# Designing an antibody Fv against a YCII-related protein

The target is a bacterial YCII-related domain-containing protein.

Target sequence: MKYMLLINSPATPQDEPDPEAASFEEWVTYDKSVRESGVHVSGHSLADLTTATVVRVNASGERAVTDGPFAETREVLGGYYVIDVPDLDVALDWAARCPGARGRGSVVVRPIADFD

Starting Fv, with heavy (HC) and light (LC) chains each numbered sequentially: VH: QVQLVQSGAEVKKPGASVKVSCKASGYTFTSYDIHWVRQAPGQGLEWMGTIFHFRGLTNYAQKFQGRVSMTRDTSTSTVYMELSSLRYEDTAVYYCARSEVVTTIGGLSAPPDDKEYWGQGTLVTVSS VL: QSVLTQPASVSGSPGQSITISCTGTSSDVGYDNVFSWYQQHPGKAPKLMIYEDSKRPSGVSSRFSGSKSGNTASLTISGLQAEDEADYYCFSTAGGIELVFGGGTKLTVL

A model of the two together, with the target as the first chain:
């Protein structure tokens, strides 16, 4: 079953390092473990929230396009993994090991809908 | 137009610290990594470390671990490299360089090798 | 402790082709190493000649080509010209989380 690990970062870019956050080496180690275990399907890091664009279309079909950020949230999506694992318990184990779960960040685990 | 403008030359005594700035313009500052590279007189290029766009993570060359600090100020689009406990052999031209960031996989990827944009260099001289 | 090994010098005559090698260690992070090549004339900042193993930036002569086999990258310069006389550096993730330059190769055009 495929799960998305949604890696959230603080909504405002921090200039100072988060002392509770994982190091670059810990991120490399985690990414290597995901790939070597064979559960990895895909993953990407997203550009800064200030590069985001919001598009809305009203009932009359009019398109509204605005720039980010989403200032009303404490956390924003910063990257993701898609993993293929037997069940949610295994997915939660991978999320807990993810360095993104430490410090000011979080990891949201969502199953990917299968319409096949 | 992408530009990286570095602070001016500095002369320091052994044991002091130096902080070199690199002001970026012409692109979305927080979307790209910045590398610091130095070159001592008559010597080759030496990678010192990288400050990544992703969460402001840093990766320092082991040779400089404990002496180097790379920081950023997103309000001024500026990165800083601070080298402490300076020695005579730290005399060099210090460069900042931007590379295009290739997709990180779950927050980290292989660093991109494209260094199209370089600062003009900052000469740091360590002398007694 | 990653190391990229280059020959200290190479030489060739005008019009000839030369190849500069750059050998690293196996990657520790499960990625293929990605190599870049830089040209540096005396007193100048480095110039990117090859990125992503074999790609040329806009404005770089097609006489420069890059290739990779395993952990060894090669820069080939065809049709040598006097202006090609410079130092050449490879750059990669060679065998770890560190990024590293090779020691440099001085190209002399005779």
């Amino acid at each position: 079953m495929k799960y998305m690990l949604l890696i959230n970062s603080p909504a405002t870019p921090q200039d100072e390092p988060d002392p509770e956050a994982a190091s670059f080496e810990e991120w490399v180690t985690y990414d290597k473990s995901v790939r070597e275990s064979g559960v990895h399907v895909s993953g990407h890091s997203l550009a800064d929230l200030t590069t985001a664009t919001v598009v809305r279309v009203n009932a009359s079909g009019e398109r509204a396009v605005t720039d980010g950020p989403f200032a009303e949230t404490r956390e924003v999506l910063g990257g993701y993994y898609v993993i293929d694992v037997p069940d949610l318990d295994v997915a939660l184990d991978w999320a807990a090991r993810c360095p993104g779960a430490r410090g000011r960040g979080s990891v949201v685990v969502r199953p990917i809908a299968d319409f096949d | 137009q992408v530009q990286l403008v570095q602070s001016g030359a500095e002369v320091k005594k052994p044991g002091a610290s130096v902080k070199v700035s690199c002001k970026a313009s012409g692109y979305t500052f927080t979307s790209y990594d910045i590398h610091w590279v130095r070159q001592a007189p008559g010597q080759g290029l030496e990678w010192m470390g990288t400050i990544f766009h992703f969460r402001g993570l840093t990766n320092y060359a082991q040779k400089f671990q404990g002496r180097v600090s790379m920081t950023r100020d997103t309000s001024t689009s500026t990165v800083y490299m601070e080298l402490s406990s300076l020695r005579y052999e730290d005399t060099a031209v210090y460069y900042c360089a931007r590379s295009e960031v290739v997709t990180t996989i779950g927050g980290l990827s292989a660093p991109p090798d494209d260094k199209e944009y370089w600062g003009q260099g900052t000469l740091v001289t360590v002398s007694s | 402790q990653s190391v990229l090994t280059q020959p200290a010098s190479v030489s060739g005559s005008p019009g000839q082709s030369i190849t500069i090698s750059c050998t690293g260690t196996s990657s520790d992070v499960g990625y293929d190493n990605v190599f870049s090549w830089y040209q540096q004339h005396p007193g100048k900042a480095p110039k990117l000649m090859i990125y992503e193993d074999s790609k040329r930036p806009s404005g770089v002569s097609s006489r420069f080509s890059g290739s990779k086999s395993g952990n060894t990258a090669s820069l080939t310069i065809s049709g040598l010209q006097a202006e090609d006389e410079a130092d050449y550096y490879c750059f990669s993730t060679a065998g770890g989380i560190e990024l590293v330059f090779g020691g440099g190769t001085k190209l002399t055009v005779l």

Every structure and binding effect here is a computed prediction, presumably a reasonable guess but never a measurement.

## CDR-H2 and CDR-H3

Problem: How does HC F54W, in CDR-H2, compare with the starting design?

Solution: It ranks worse. HC Phe54 rests against target Trp27, whereas the variant has no reliably predicted placement. The larger ring may be hard to fit in this setting, but no new contacts are available to confirm that. The starting sequence remains the working design.

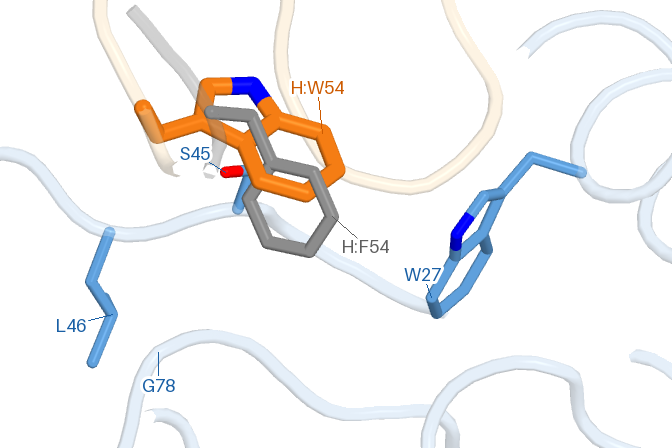
HC F54W is overlaid on the earlier pose near target Trp27, Ser45, Leu46 and Gly78, with the old side chain gray, the new one orange and target residues blue. Only one of the repeated predictions is pictured each time, with dashes for its possible hydrogen bonds; the text follows the consensus of the predictions, so the two can differ.

Problem: What happens when HC F54R and N59R in CDR-H2 are combined with HC I105V in CDR-H3?

Solution: The variant is a far poorer predicted binder and is dropped. Originally, HC Phe54 touches target Trp27, HC Asn59 touches target Phe24, and HC Ile105 touches target Gly43. Afterwards, the docking is too uncertain to read. Two new charges beside an aromatic patch could be costly, though no single edit can be blamed.

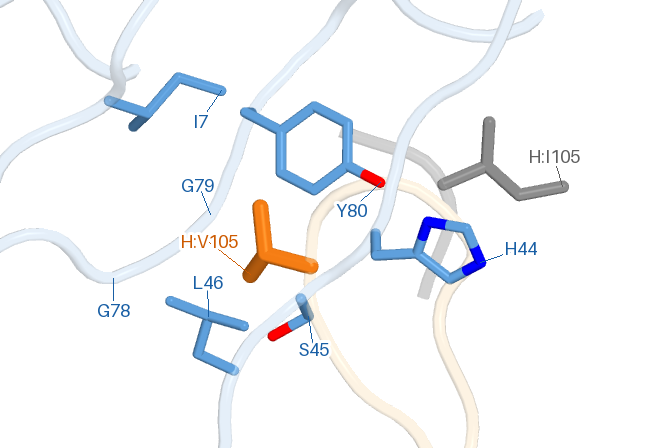
HC I105V is overlaid on the earlier pose near target His44, Ser45, Gly79 and Tyr80.

## Along CDR-H3

Problem: What does HC T103S do?

Solution: The ranking is essentially unchanged. Neither threonine nor serine holds a lasting contact with the target, so the lost methyl group probably matters little. Elsewhere, HC Thr30 picks up target Pro13. The edit is not kept.

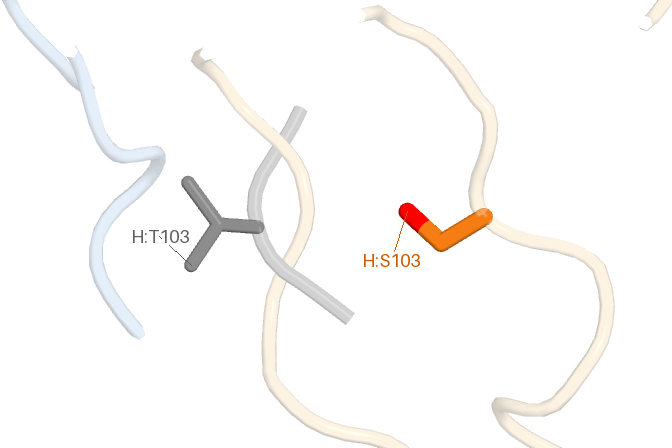
HC T103S is shown with no target residue close enough to draw.

Problem: How does HC G106N fare?

Solution: It ranks about level with the working design, which stays. HC Gly106 only grazes target Trp27, Asp31 and Tyr81. Asparagine lies against target Gly43, His44 and Tyr81 and hydrogen-bonds to the backbone of His44 and Tyr80.

Other contacts trade places: HC Ile105 gains target Val28, for example, while HC Thr28 loses target Thr51 and HC Leu57 loses target Trp27. The gains and losses may cancel.

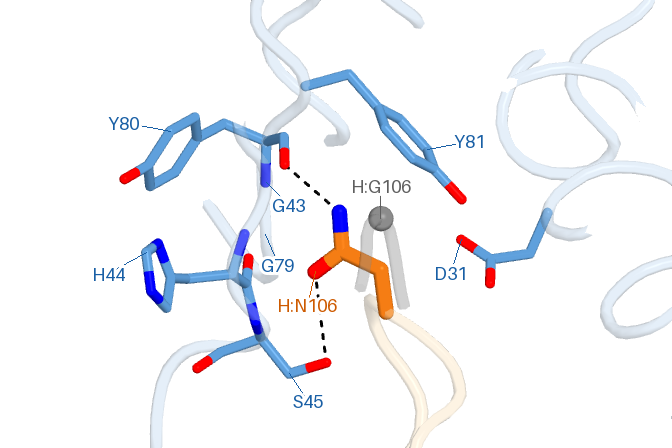
HC G106N is shown with target Gly43, His44, Tyr80 and Tyr81.

Problem: What is the effect of HC T103A?

Solution: Predicted binding hardly moves, and the edit is set aside. Like threonine, alanine makes no persistent target contact here, which suggests the hydroxyl is dispensable.

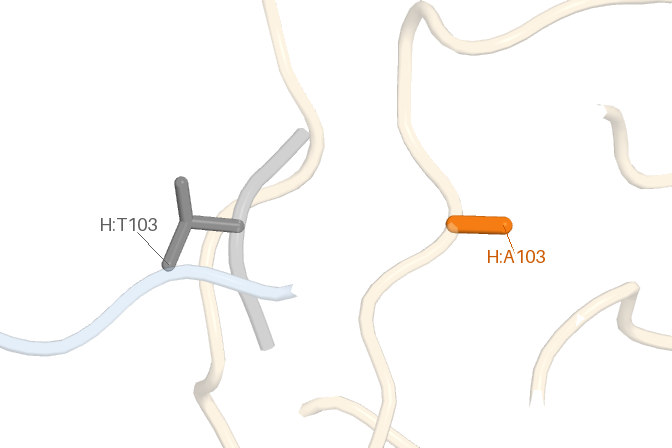
HC T103A is shown with no target residue within drawing range.

Problem: How do HC T103S, I105T and G107Y perform together?

Solution: The variant ranks much the same, so none is retained. HC position 103 stays out of contact. HC Thr105 replaces isoleucine's contact with target Gly43 with a backbone hydrogen bond to target Arg35.

Where HC Gly107 had no stable partner, tyrosine nestles among target Ile7, Trp27, His44, Ser45 and Gly79 to Tyr81, and its backbone hydrogen-bonds to Ser45. The contacts do not explain why so much added packing brings no gain.

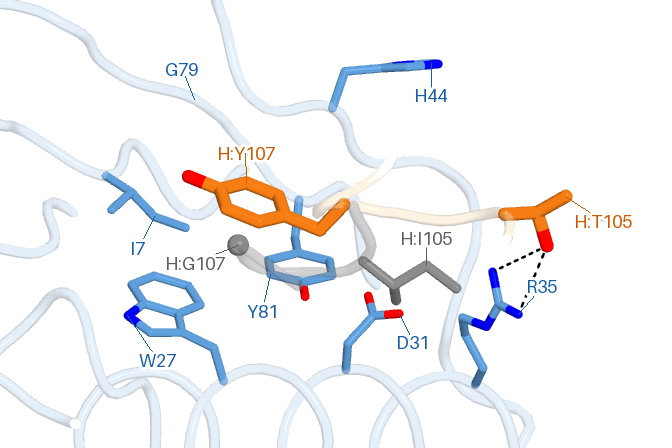
HC G107Y and I105T are shown with target Ile7, Trp27, Arg35, His44 and Tyr81.

Problem: What follows from HC I105S alone?

Solution: It is neither a better nor a poorer predicted binder, and is not adopted. Serine preserves isoleucine's contact with target Gly43, hydrogen-bonds to target Arg35 and uses its backbone to bond with target Asp31. HC Leu57, meanwhile, loses target Trp27. In this setting, polar bonds seem able to stand in for hydrophobic bulk.

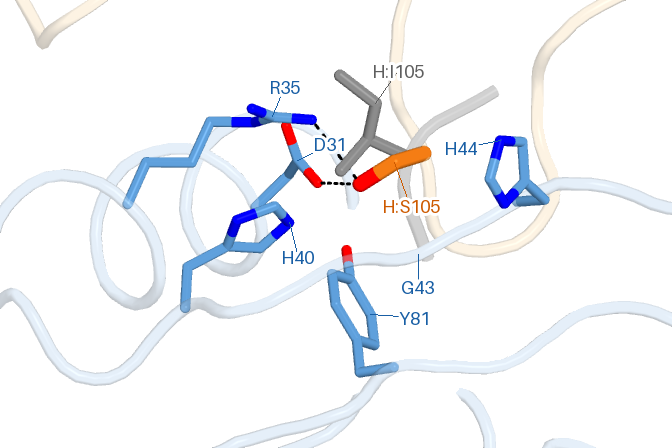
HC I105S is shown with target Asp31, Arg35 and Gly43.

Problem: How does HC T103W compare?

Solution: This variant is a better predicted binder and becomes the working design. Threonine had no steady partner, but tryptophan reaches Phe24 and Trp27 on a target helix. Its broad ring suits that aromatic surface, and reach would explain why serine and alanine made no difference.

Nearby, HC Ile105 gains contact with target Gly79 and a backbone hydrogen bond to target Ser45. HC framework Thr74 also settles against target Asp15.

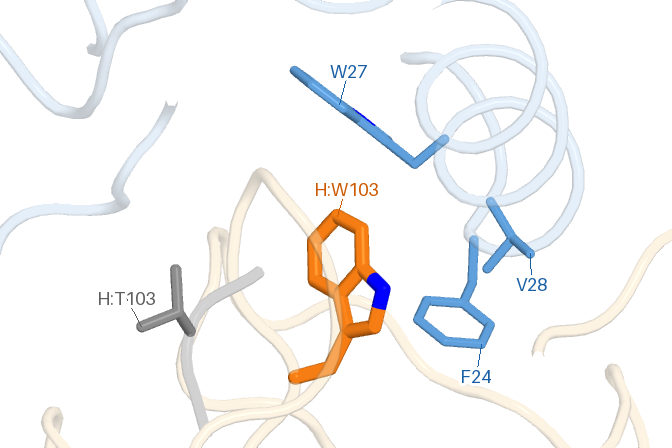
HC T103W is shown with target Phe24, Trp27 and Val28.

## CDR-L1 and the neighbouring HC loops

Problem: What comes of combining HC L57W in CDR-H2, HC G106H in CDR-H3 and LC D28E in CDR-L1?

Solution: The variant ranks far worse and is discarded. In the working design, HC Leu57 touches target Phe24 and Trp27. The backbone of HC Gly106 hydrogen-bonds to target Asp31 and Arg35, and that of LC Asp28 to target Lys32. The variant yields no dependable complex. All three side chains grow, so crowding is plausible, but its source is unresolved.

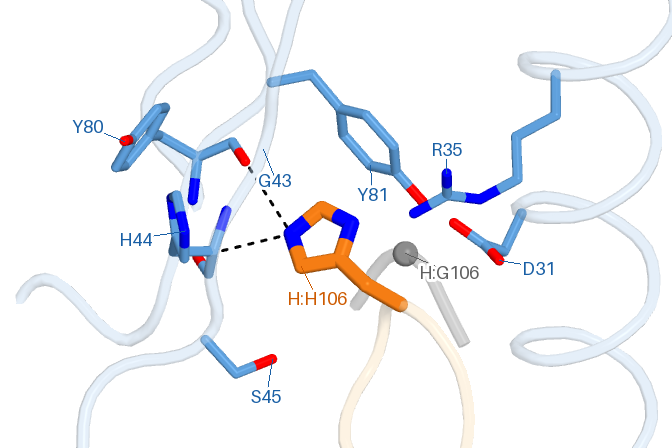
HC G106H is shown with target Asp31, Arg35, His44 and Tyr81.

Problem: What does LC G30E change?

Solution: The ranking holds steady, and the working design stays. Glycine skims target Val28 and Lys32, while glutamate skims target Lys32 and Glu36 without forming a salt bridge.

LC Asp28 loses its bond to target Lys32 and LC Tyr31 loses target Val28. In exchange, HC Trp103 gains Val28 and HC Arg55 gains target Trp27. The edited position appears peripheral.

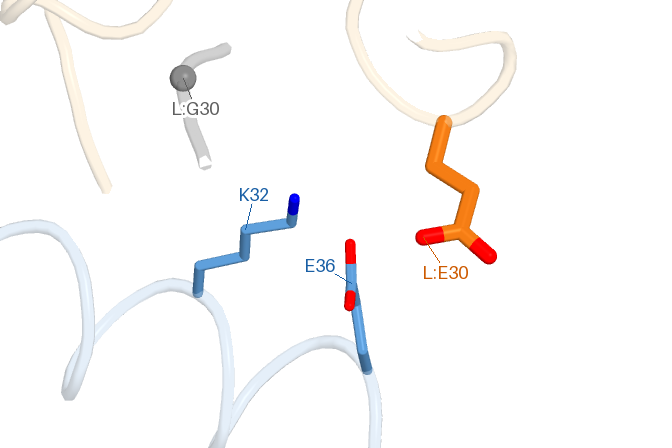
LC G30E is shown with target Lys32 and Glu36.

Problem: How does the neighbouring edit LC Y31Q fare?

Solution: Predicted binding is about the same, and the edit is not carried forward. Tyrosine lies against target Val28, Asp31 and Arg35 and hydrogen-bonds to Asp31, whereas glutamine merely brushes target Lys32. LC Asp28 also loses its bond to Lys32.

Again HC Trp103 gains target Val28 and HC Arg55 gains target Trp27. These may compensate, or the tyrosine may contribute less than its contacts suggest.

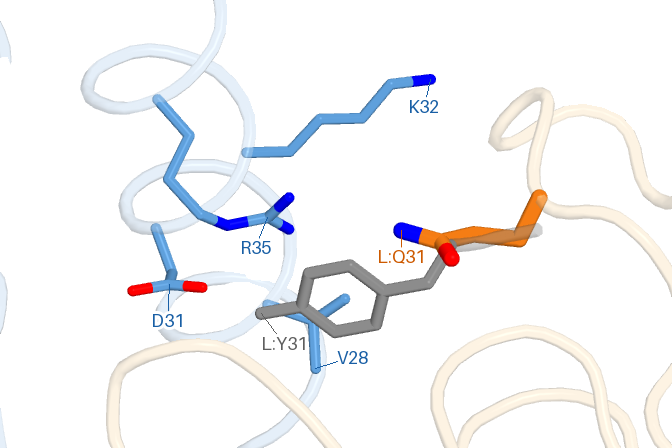
LC Y31Q is shown with target Val28, Asp31, Lys32 and Arg35.

## The HC loops and the LC rim

Problem: What is the result of HC F54W, T104I and G106E together?

Solution: The variant ranks better, and all three edits join HC T103W in the working design. The binder shifts on the target. HC Trp54 meets target Phe24, where phenylalanine met Trp27. HC Thr104 rested on target Ser45, but isoleucine only grazes that area.

HC Glu106 keeps glycine's backbone bond to target Asp31, and now lies against target Arg35 rather than bonding to it. It also contacts target Gly43, His44 and Tyr81, hydrogen-bonds to His40 and pairs backbones with Tyr80. Arg35 may offset the like charge of nearby Asp31. Elsewhere, HC Ser31 takes over packing against target Asp48 from HC Thr30, and HC Leu57 leaves the aromatic patch.

No edit can take the credit alone. F54W ranked worse by itself in the starting design, so its effect may depend on its surroundings, or the other edits may outweigh it.

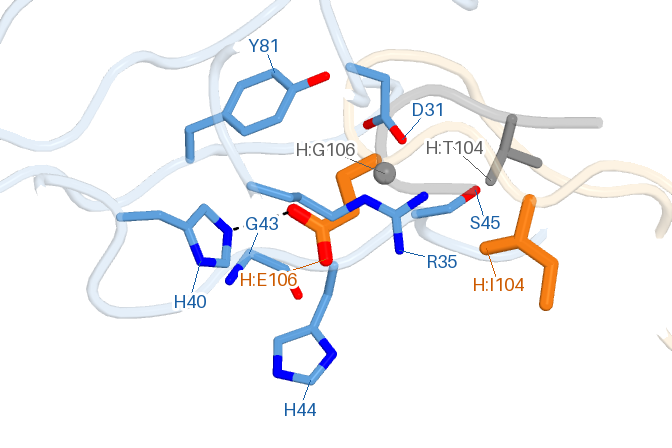
HC G106E and T104I are shown with target Asp31, Arg35, His40, Ser45 and Tyr81.

Problem: How does the design respond to HC N59K in CDR-H2 with HC L108I and A110V in CDR-H3?

Solution: The result is a poorer predicted binder, so the edits are dropped. The pose moves, and HC Lys59 forms a salt bridge with target Glu25 in place of asparagine's contact with Phe24. HC Ile108 touches target Val28, giving up leucine's contact with Trp27 and backbone bond to Ser45. HC Val110 loses alanine's backbone pairing with target Leu46 and Asp48, and HC Ser31 also releases Asp48.

Beta-branched side chains may disturb the loop's fit more than the salt bridge repays, though the edits are not tested separately.

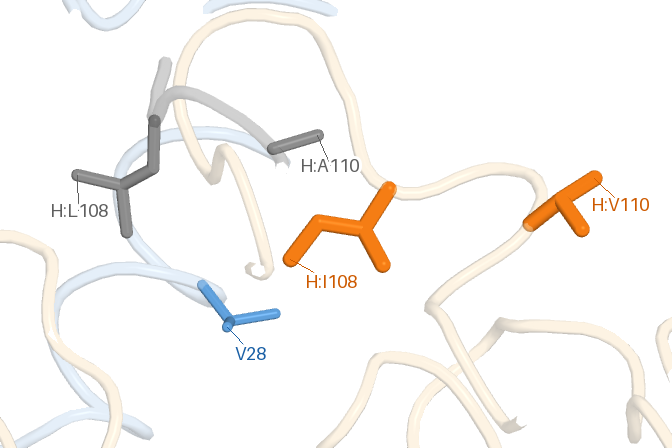
HC L108I and A110V are shown with target Val28.

Problem: What does LC D32E, in CDR-L1, do?

Solution: It leaves the ranking about where it was and is not kept. Neither acid engages the target consistently, although LC Tyr31 gains contact with target Lys32. An extra methylene away from the interface would be expected to matter little.

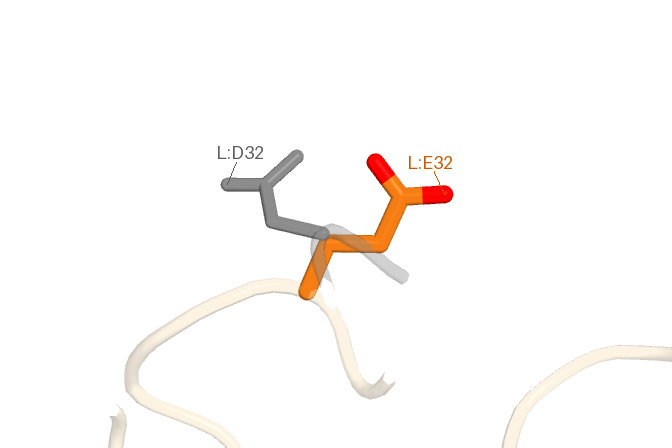
LC D32E is shown with no target residue near enough to draw.

Problem: What is the effect of HC L108E?

Solution: The variant ranks far worse, and the working design stands. Leucine sits against target Trp27, with its backbone bonded to target Ser45. Glutamate makes only glancing contact with target His44 and Ser45. The binder shifts, and although HC Trp54 gains Trp27, HC Ser31 loses target Asp48 and HC Arg55 loses its packing against target Ser9. A charged group is probably a poor substitute for leucine beside the aromatic ring.

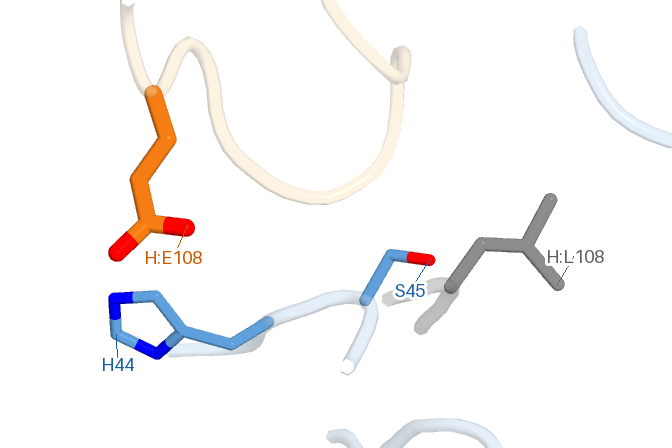
HC L108E is shown with target His44 and Ser45.

## The whole interface

The best design carries HC F54W, T103W, T104I and G106E. It is a far better predicted binder than the start, with moderate confidence in its modelled interface.

Final sequence: VH: QVQLVQSGAEVKKPGASVKVSCKASGYTFTSYDIHWVRQAPGQGLEWMGTIFHWRGLTNYAQKFQGRVSMTRDTSTSTVYMELSSLRYEDTAVYYCARSEVVWIIEGLSAPPDDKEYWGQGTLVTVSS VL: QSVLTQPASVSGSPGQSITISCTGTSSDVGYDNVFSWYQQHPGKAPKLMIYEDSKRPSGVSSRFSGSKSGNTASLTISGLQAEDEADYYCFSTAGGIELVFGGGTKLTVL

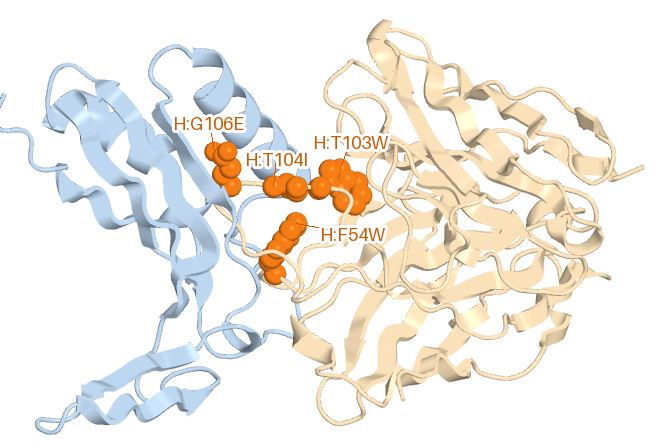
The final complex is shown with the target pale blue, the binder pale orange and side chains that differ from the start as orange spheres.

The predictions favor aromatic and hydrophobic cover for target Phe24 and Trp27. HC Phe52, Trp54, Trp103 and LC Ile97 meet Phe24, HC Leu108 meets Trp27, and HC Ile105 touches both. The clearest single-edit evidence supports tryptophan at HC 103 over small residues, and leucine at HC 108 over glutamate.

They also favor a CDR-H3 whose backbone can hydrogen-bond along the target's strands and adjoining loop. HC Glu106, Gly107, Leu108, Ser109 and Ala110 bond to target Tyr80, Tyr81, Ser45, Gly78 and Leu46/Asp48, respectively. Polar residues complete the interface: HC Ser31 at target Asp48, HC Arg55 at target Asn8 and Ser9, and HC Arg72 and Thr74 at target Asp15.

The predictions argue against an acid at HC 108. Less certainly, since the edits came in groups, they disfavor new positive charges at HC 54 and 59 and beta-branching at HC 108 and 110. The edits tried at LC 30 to 32 offer no predicted gain, and added contacts alone do not guarantee one.